# Substitutions in a nanobody against a DUF488 domain-containing protein

The target is a DUF488 domain-containing protein from Pseudomonadota.

Target sequence: MIDTLYTTGGYGYSQNTFFDRLEANGVDALVDIRQRRGMRGRQYSFLNSTALQAELLGRGIAYLYLKELSPTTAVRDAQKRQDLSSGVAKRKREILSCEFIAAYSENVLVNLNPEDVWAKILSYKRPCFFCVEAAERACHRSLVTDWLTNYRQTPVIHIQGR

Starting nanobody, numbered sequentially along the chain: QVQLVESGGGSVQPGESLRLSCQASGRPVSELSVAWYRQAPGKQRELVARIKTGGSTEYGDSAWGRFTISRDNTRNTVYLQMTSLNVEDTAVYYCNGYDFFIGGRWGLAEYWGRGTQVTVSS

Predicted starting complex, target first:
């Protein structure tokens, strides 16, 4: 039975600190909700899908990929346009744009049943939703937990890089 | 004009408790997702706790188990009860009010207080 939903970003972590924080919180499944699971450059290569899954396995943390919760390309492009017009780099964004939130809700969440997503994670005690942005409000992971907890009340804890 | 005013900060010793208050004006606090964020020198602002319009709560991992957020609609105030404080809790604590859905449409209303200092030292 699930006792807590977690979220985490990736930016701002080293490899060791990222996985150590998952373990310290007792996370037993990482739920990857990214459209693309590759990272450019060496700094965050530990978040590339193959490397990520290998390290999680070694730490006894399950990996789930729920691509249906990822933003579509059009949804991601809406956020890119807002970031460019405001001069904010993706890694430094603190909050999603209203355009992204509307597009994500209307094109992704409306087409899903939260009961079906709950069913996929119910065997875990502390599943953690993952996308790369540092701030929980800078990526769709907070929209996912809001959507799930509006359906079924569950505590939410945001793991944050420090 | 919505305003959020923090109070209750101060200096305490490790292991002690402190309660922060965020008083809203210009709009009922029950219509906002209200959060406490904190920022220590040289660090990024991080979520401490949030209470959503429906009353459900979320916590940052550093606060979970030690801090409690609550709301008093009659006083239009959100509280952060902090217990078992340690030196790593030293920061400026900010009240944030937030709503993504305004008048039947997706939109953003976001408000920040000026902050209240919490210092934990022996």
């Amino acid at each position: 039975m699930i006792d807590t939903l977690y979220t985490t970003g990736g930016y701002g972590y080293s490899q060791n600190t990222f996985f150590d924080r998952l373990e310290a919180n007792g996370v037993d499944a990482l739920v990857d909700i990214r459209q693309r699971r590759g990272m450019r450059g060496r700094q965050y290569s530990f978040l590339n899908s193959t490397a990520l899954q290998a390290e999680l396995l070694g730490r006894g943390i399950a990996y789930l990929y729920l691509k249906e919760l990822s933003p579509t390309t059009a949804v991601r492009d809406a956020q890119k346009r807002q970031d460019l017009s405001s001069g904010v780099a993706k890694r430094k964004r603190e909050i999603l744009s209203c355009e992204f939130i509307a597009a994500y809700s209307e094109n992704v969440l409306v087409n899903l049943n939260p009961e079906d997503v709950w069913a996929k994670i119910l065997s875990y005690k502390r599943p953690c939703f993952f996308c790369v942005e540092a701030a929980e409000r800078a990526c769709h992971r907070s929209l996912v937990t809001d959507w799930l907890t509006n359906y079924r009340q569950t505590p939410v804890i945001h793991i944050q890089g420090r | 004009q919505v305003q959020l005013v923090e109070s209750g900060g101060g200096s305490v010793q490790p292991g002690e408790s402190l309660r922060l208050s965020c008083q809203a004006s210009g709009r009922p606090v029950s219509e906002l997702s209200v959060a406490w964020y904190r920022q220590a020198p040289g660090k990024q602002r991080e979520l401490v706790a949030r209470i959503k319009t429906g009353g459900s709560t979320e916590y940052g991992d550093s606060a979970w188990g030690r801090f409690t957020i609550s709301r008093d609609n009659t006083r239009n105030t959100v509280y952060l009860q902090m217990t078992s404080l340690n030196v790593e809790d030293t920061a400026v604590y900010y009240c944030n009010g937030y709503d993504f859905f305004i008048g039947g449409r997706w939109g953003l209303a976001e408000y920040w207080g000026r902050g209240t200092q919490v210092t934990v030292s022996s």

All structures and effects on binding described here are computed predictions, not measurements.

## 1. R50H and G107D

This mutant ranks worse than the starting nanobody, which remains the baseline. In CDR2, R50 forms a salt bridge with target E136, despite lying near the like-charged R137, while G107 in CDR3 only grazes target C98. The mutant has no reliable pose. Histidine, shorter and mostly neutral, probably cannot keep the bridge, but either substitution could be responsible.

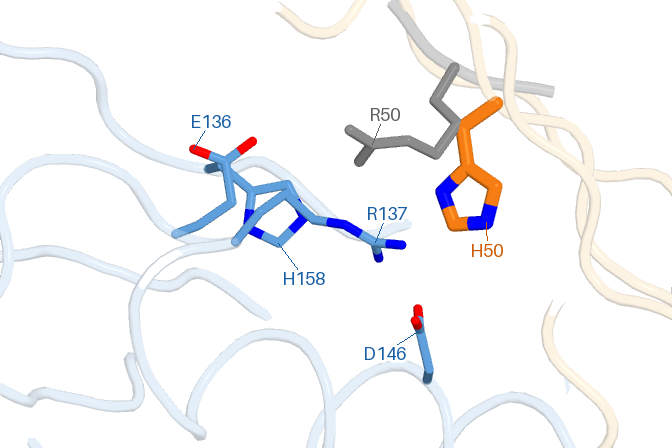
R50H beside target E136, R137, D146 and H158, with the old side chain in gray, the new one in orange and target residues in blue. In every panel, a dashed line is a polar contact in that particular model; the text goes by what most predictions agree on, which may be fewer bonds.

## 2. N96D

N96D in CDR3 is predicted to improve binding and enters the baseline. The asparagine hardly reaches target R137, whereas aspartate, similar in shape but negatively charged, forms a salt bridge with it.

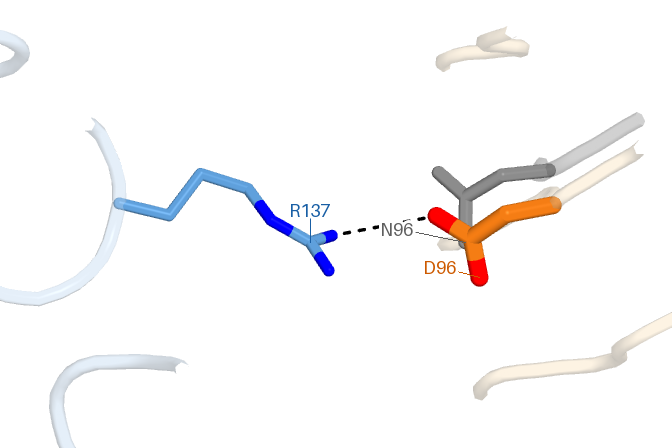
N96D beside target R137.

## 3. D96Q

Glutamine at nanobody position 96 is expected to hurt badly and is not kept. It lacks the charge that pairs with target R137, a likely reason why this mutant has no dependable pose.

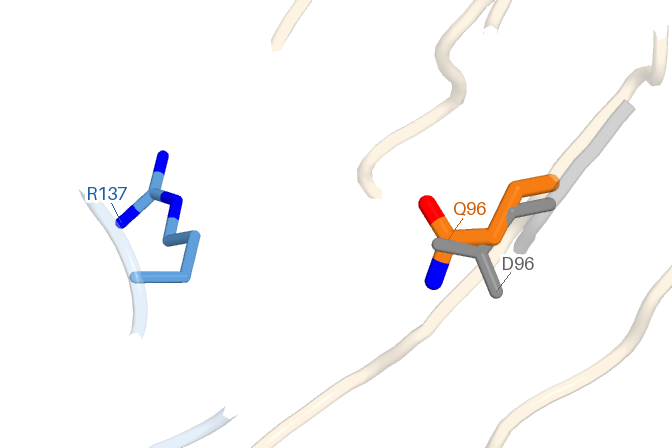
D96Q beside target R137.

## 4. D96L and F100N

Together, these CDR3 substitutions rank far worse than the baseline. D96 bridges to target R137, and F100 rests on the hydrophobic target residues I95, C98 and I101. Neither replacement holds a stable contact, and new packing of nanobody E110 against target I95 does not appear to compensate.

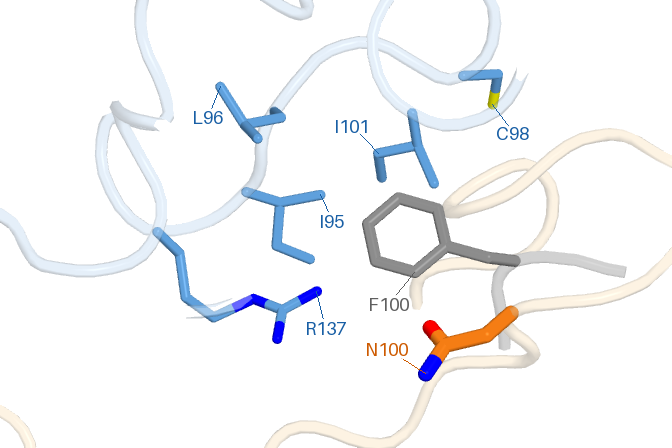
F100N near target I95, L96, C98, I101 and R137.

## 5. S56Y and E110F

This pair is predicted to impair binding severely and is dropped. S56 in CDR2 only brushes target Q153, but E110 in CDR3 makes a salt bridge with target R137 that phenylalanine cannot form. That loss is the likelier cause, although without a trustworthy pose the bulky tyrosine cannot be ruled out.

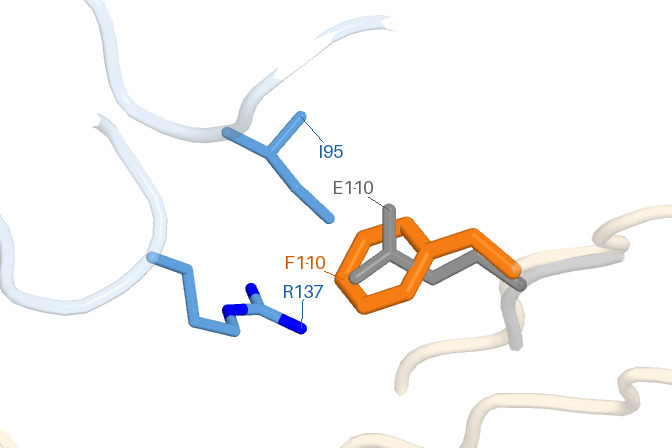
E110F near target I95 and R137, with the mutant laid onto the baseline's pose.

## 6. T57S and F100Y

The mutant ranks better, and both substitutions join the baseline. Position 57 in CDR2 has no consistent contact before or after. Y100 keeps the ring's packing on target I95, C98 and I101, adds packing on L96, and hydrogen-bonds to the L96 backbone. The added hydroxyl plausibly explains the gain, though this pair does not isolate it.

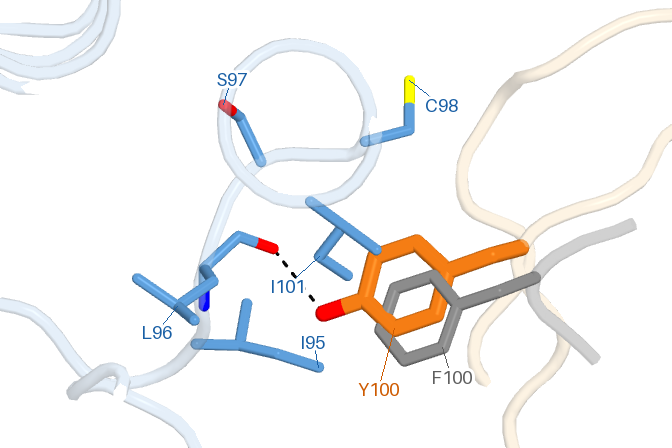
F100Y against target I95, L96, S97, C98 and I101.

## 7. R50Q

R50Q ranks far worse, so arginine stays. Its salt bridge with target E136 gives way to glancing contacts with E136 and H158, and nanobody Y100 loses its packing on target C98. The attraction to E136 seems to outweigh any repulsion from neighboring R137.

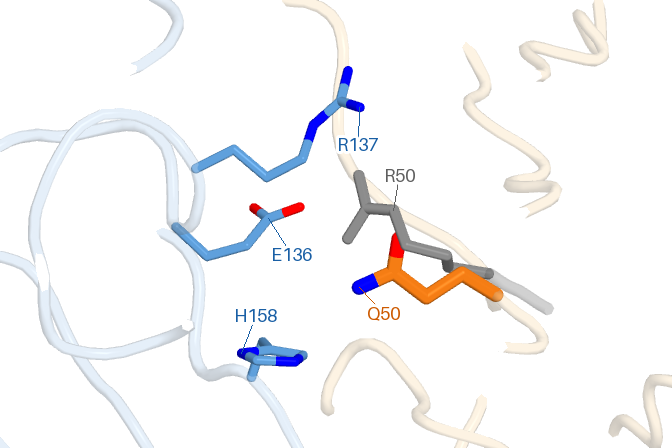
R50Q near target E136, R137 and H158.

## 8. K52F

A large loss of binding is predicted for K52F in CDR2, and the baseline stands. The lysine packs against target D146 and forms a salt bridge with it. An uncharged ring is a poor partner for a carboxylate, which may be why no convincing pose emerges.

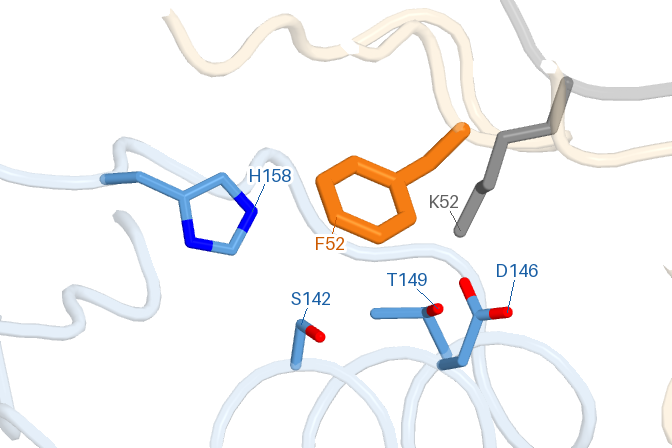
K52F near target S142, D146, T149 and H158.

## 9. E58L

E58L in CDR2 is expected to hurt greatly and is set aside. The glutamate lies near the like-charged target D146, but it also packs on target V156 and H158 and hydrogen-bonds to H158. Leucine would remove both the repulsion and the hydrogen bond. The mutant's pose is unresolved, but the outcome suggests that the bond matters more.

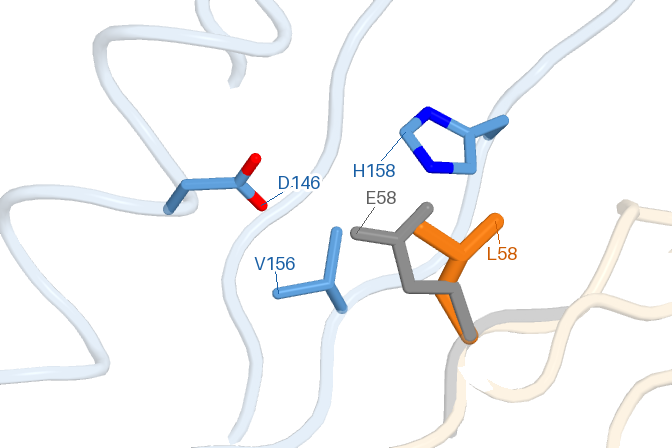
E58L near target D146, V156 and H158, with the mutant laid onto the baseline's pose.

## 10. E58P and Y59F

These neighboring CDR2 substitutions rank far worse and are discarded. In the baseline, Y59 makes backbone-to-backbone hydrogen bonds with the target strand at V156 and H158. Phenylalanine could in principle keep them, whereas proline removes the E58 carboxylate and may distort the backbone. With no reliable pose, that remains an inference.

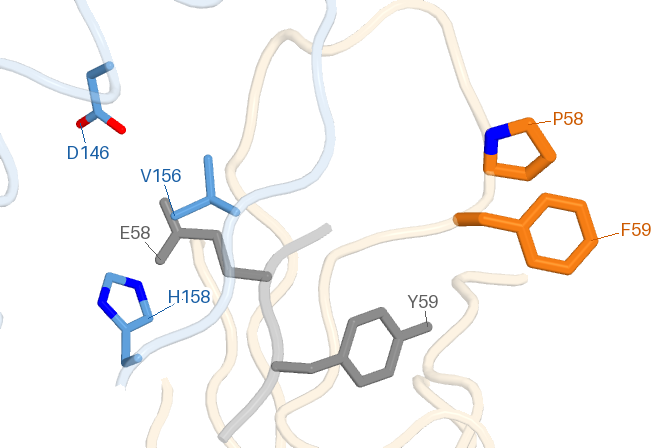
E58P and Y59F near target D146, V156 and H158, with the mutant laid onto the baseline's pose.

## 11. Y59W and G107T

This combination is expected to help and becomes the baseline. W59 preserves the backbone bonds to target V156 and H158, and T107, like the glycine, just skims target C98. Nanobody Y98 loses its packing on target R137. These contacts do not explain the gain or show which substitution provides it.

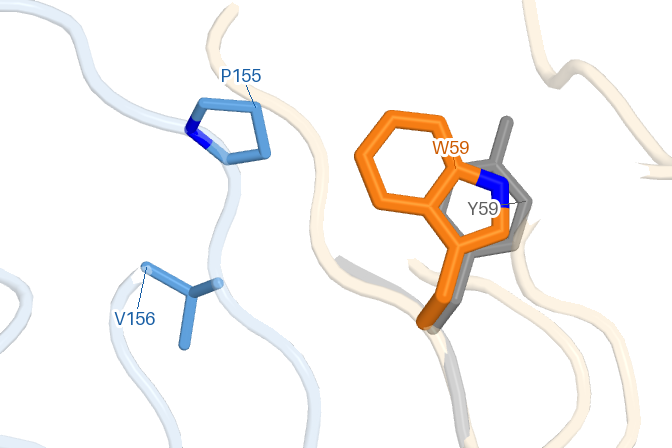
Y59W beside target P155 and V156.

## 12. Y100F

Returning position 100 to phenylalanine ranks worse, so tyrosine is retained. The ring still packs on target I95 and I101, but its contact with C98 and the hydrogen bond to the L96 backbone disappear. This single substitution supports a role for the hydroxyl in anchoring the ring.

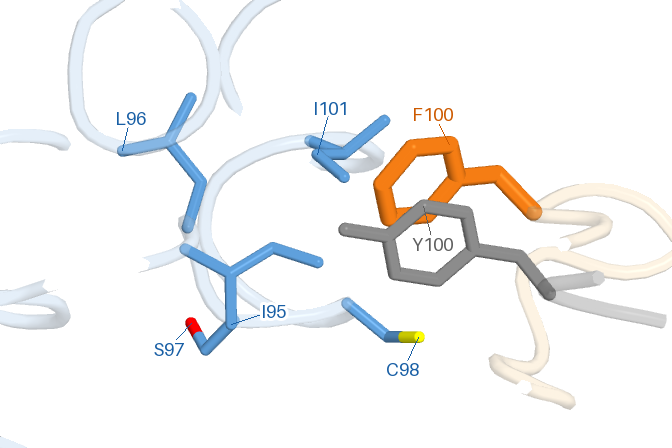
Y100F against target I95, L96, S97, C98 and I101.

## 13. E58T

E58T is predicted to impair binding sharply and is not carried forward. Threonine still packs on target V156 but loses both the packing and the hydrogen bond with H158, while nanobody Y98 regains contact with target R137. Alongside the leucine result, this suggests that position 58 needs both reach and a polar tip.

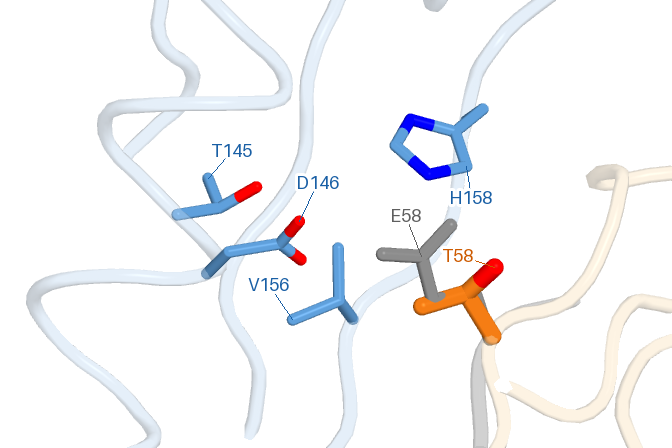
E58T near target T145, D146, V156 and H158.

## 14. W106T and T107N

The baseline is unchanged after this CDR3 pair, which ranks worse. W106 covers target C98, I101 and A102, but neither T106 nor N107 makes a lasting contact. Nanobody Y100 also loses its packing on target I95 and C98 and its bond to L96. The large indole may therefore help seat its neighbor, though T107N could contribute.

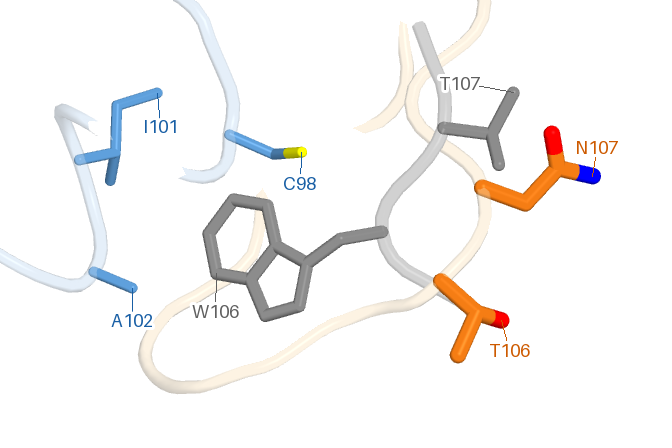
W106T and T107N near target C98, I101 and A102.

## 15. R50N and W106F

Combined, R50N and W106F are expected to hurt severely, and neither is kept. N50 gives up the bridge to target E136, and the smaller F106 packs only on target C98. Y100 again loses its contacts with target I95, L96 and C98. Nanobody Y98 and I102 gain packing on target R137 and D146, respectively, apparently too little to make up the difference.

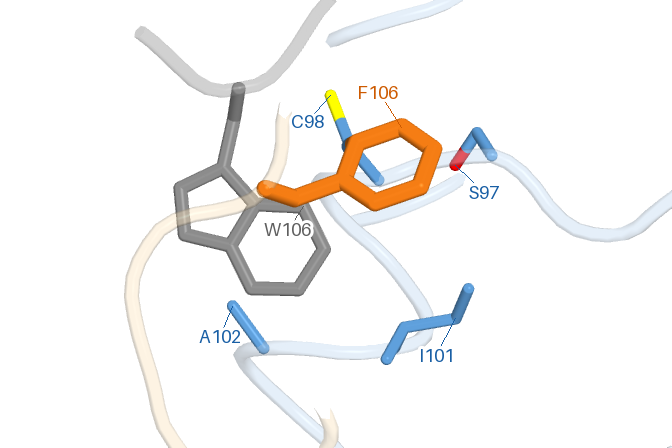
W106F near target S97, C98, I101 and A102.

## 16. W59S and T107F

This mutant ranks worse and leaves the baseline in place. S59 keeps the backbone bonds to target V156 and H158, F107 still only grazes target C98, and nanobody Y98 packs on target R137 again. The contacts offer no clear reason for the decline.

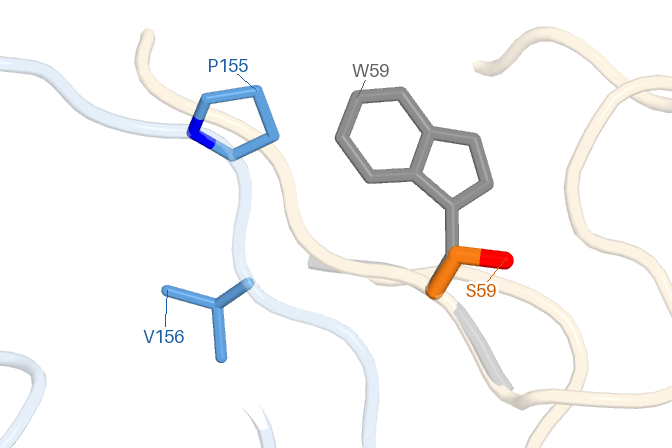
W59S beside target P155 and V156.

## 17. S57L and E58R

These CDR2 substitutions are predicted to impair binding greatly and are rejected. S57 has only a marginal contact with target V156, while E58 holds target H158. Arginine might seem a good partner for nearby target D146, yet no credible pose results. Losing the glutamate is the likelier cause, given the other mutants at 58, though leucine may add to it.

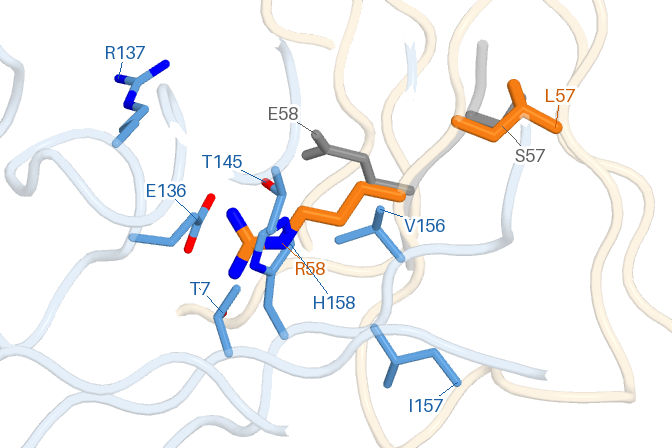
E58R and S57L near target E136, R137, V156, I157 and H158, with the mutant laid onto the baseline's pose.

## The resulting nanobody

The best design is mutant 11, carrying T57S, Y59W, N96D, F100Y and G107T. It ranks far better than the starting nanobody, and its interface is predicted with confidence.

Final sequence: QVQLVESGGGSVQPGESLRLSCQASGRPVSELSVAWYRQAPGKQRELVARIKTGGSSEWGDSAWGRFTISRDNTRNTVYLQMTSLNVEDTAVYYCDGYDYFIGGRWTLAEYWGRGTQVTVSS

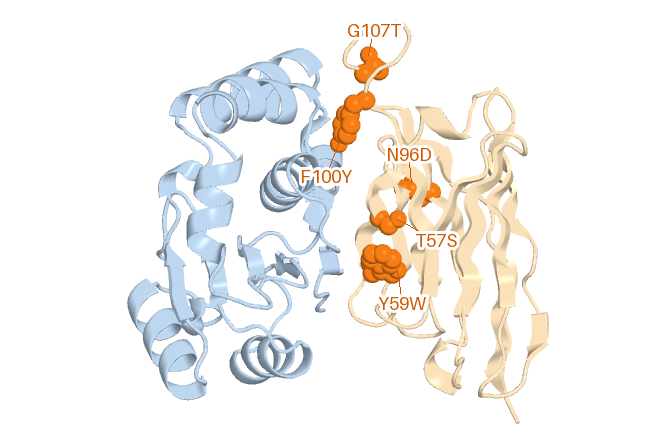
The final complex, with the target in pale blue, the nanobody in pale orange and side chains that differ from the start as orange spheres.

## What this target wants from a binder

The predictions favor complementary charges: nanobody R50 against target E136, K52 against D146, and the acidic D96 and E110 against R137. Every mutant that removes one of these charges ranks worse.

Along the target strand from V156 to H158, they favor glutamate at nanobody position 58 and backbone pairing through position 59. Tryptophan at 59 and threonine at 107 belong to the best design, but their separate contributions are unknown. Framework D61 bridges to target R21, and L47 and W64 pack on target H158 and I157, although none of these three was varied.

On the hydrophobic patch of target I95, C98, I101 and A102, they favor large aromatics: tyrosine at nanobody position 100, which also bonds to the target's L96 backbone, and tryptophan at 106.

The predictions argue against shrinking these rings, neutralizing the salt bridges, or replacing E58 or R50 merely because a like charge lies nearby.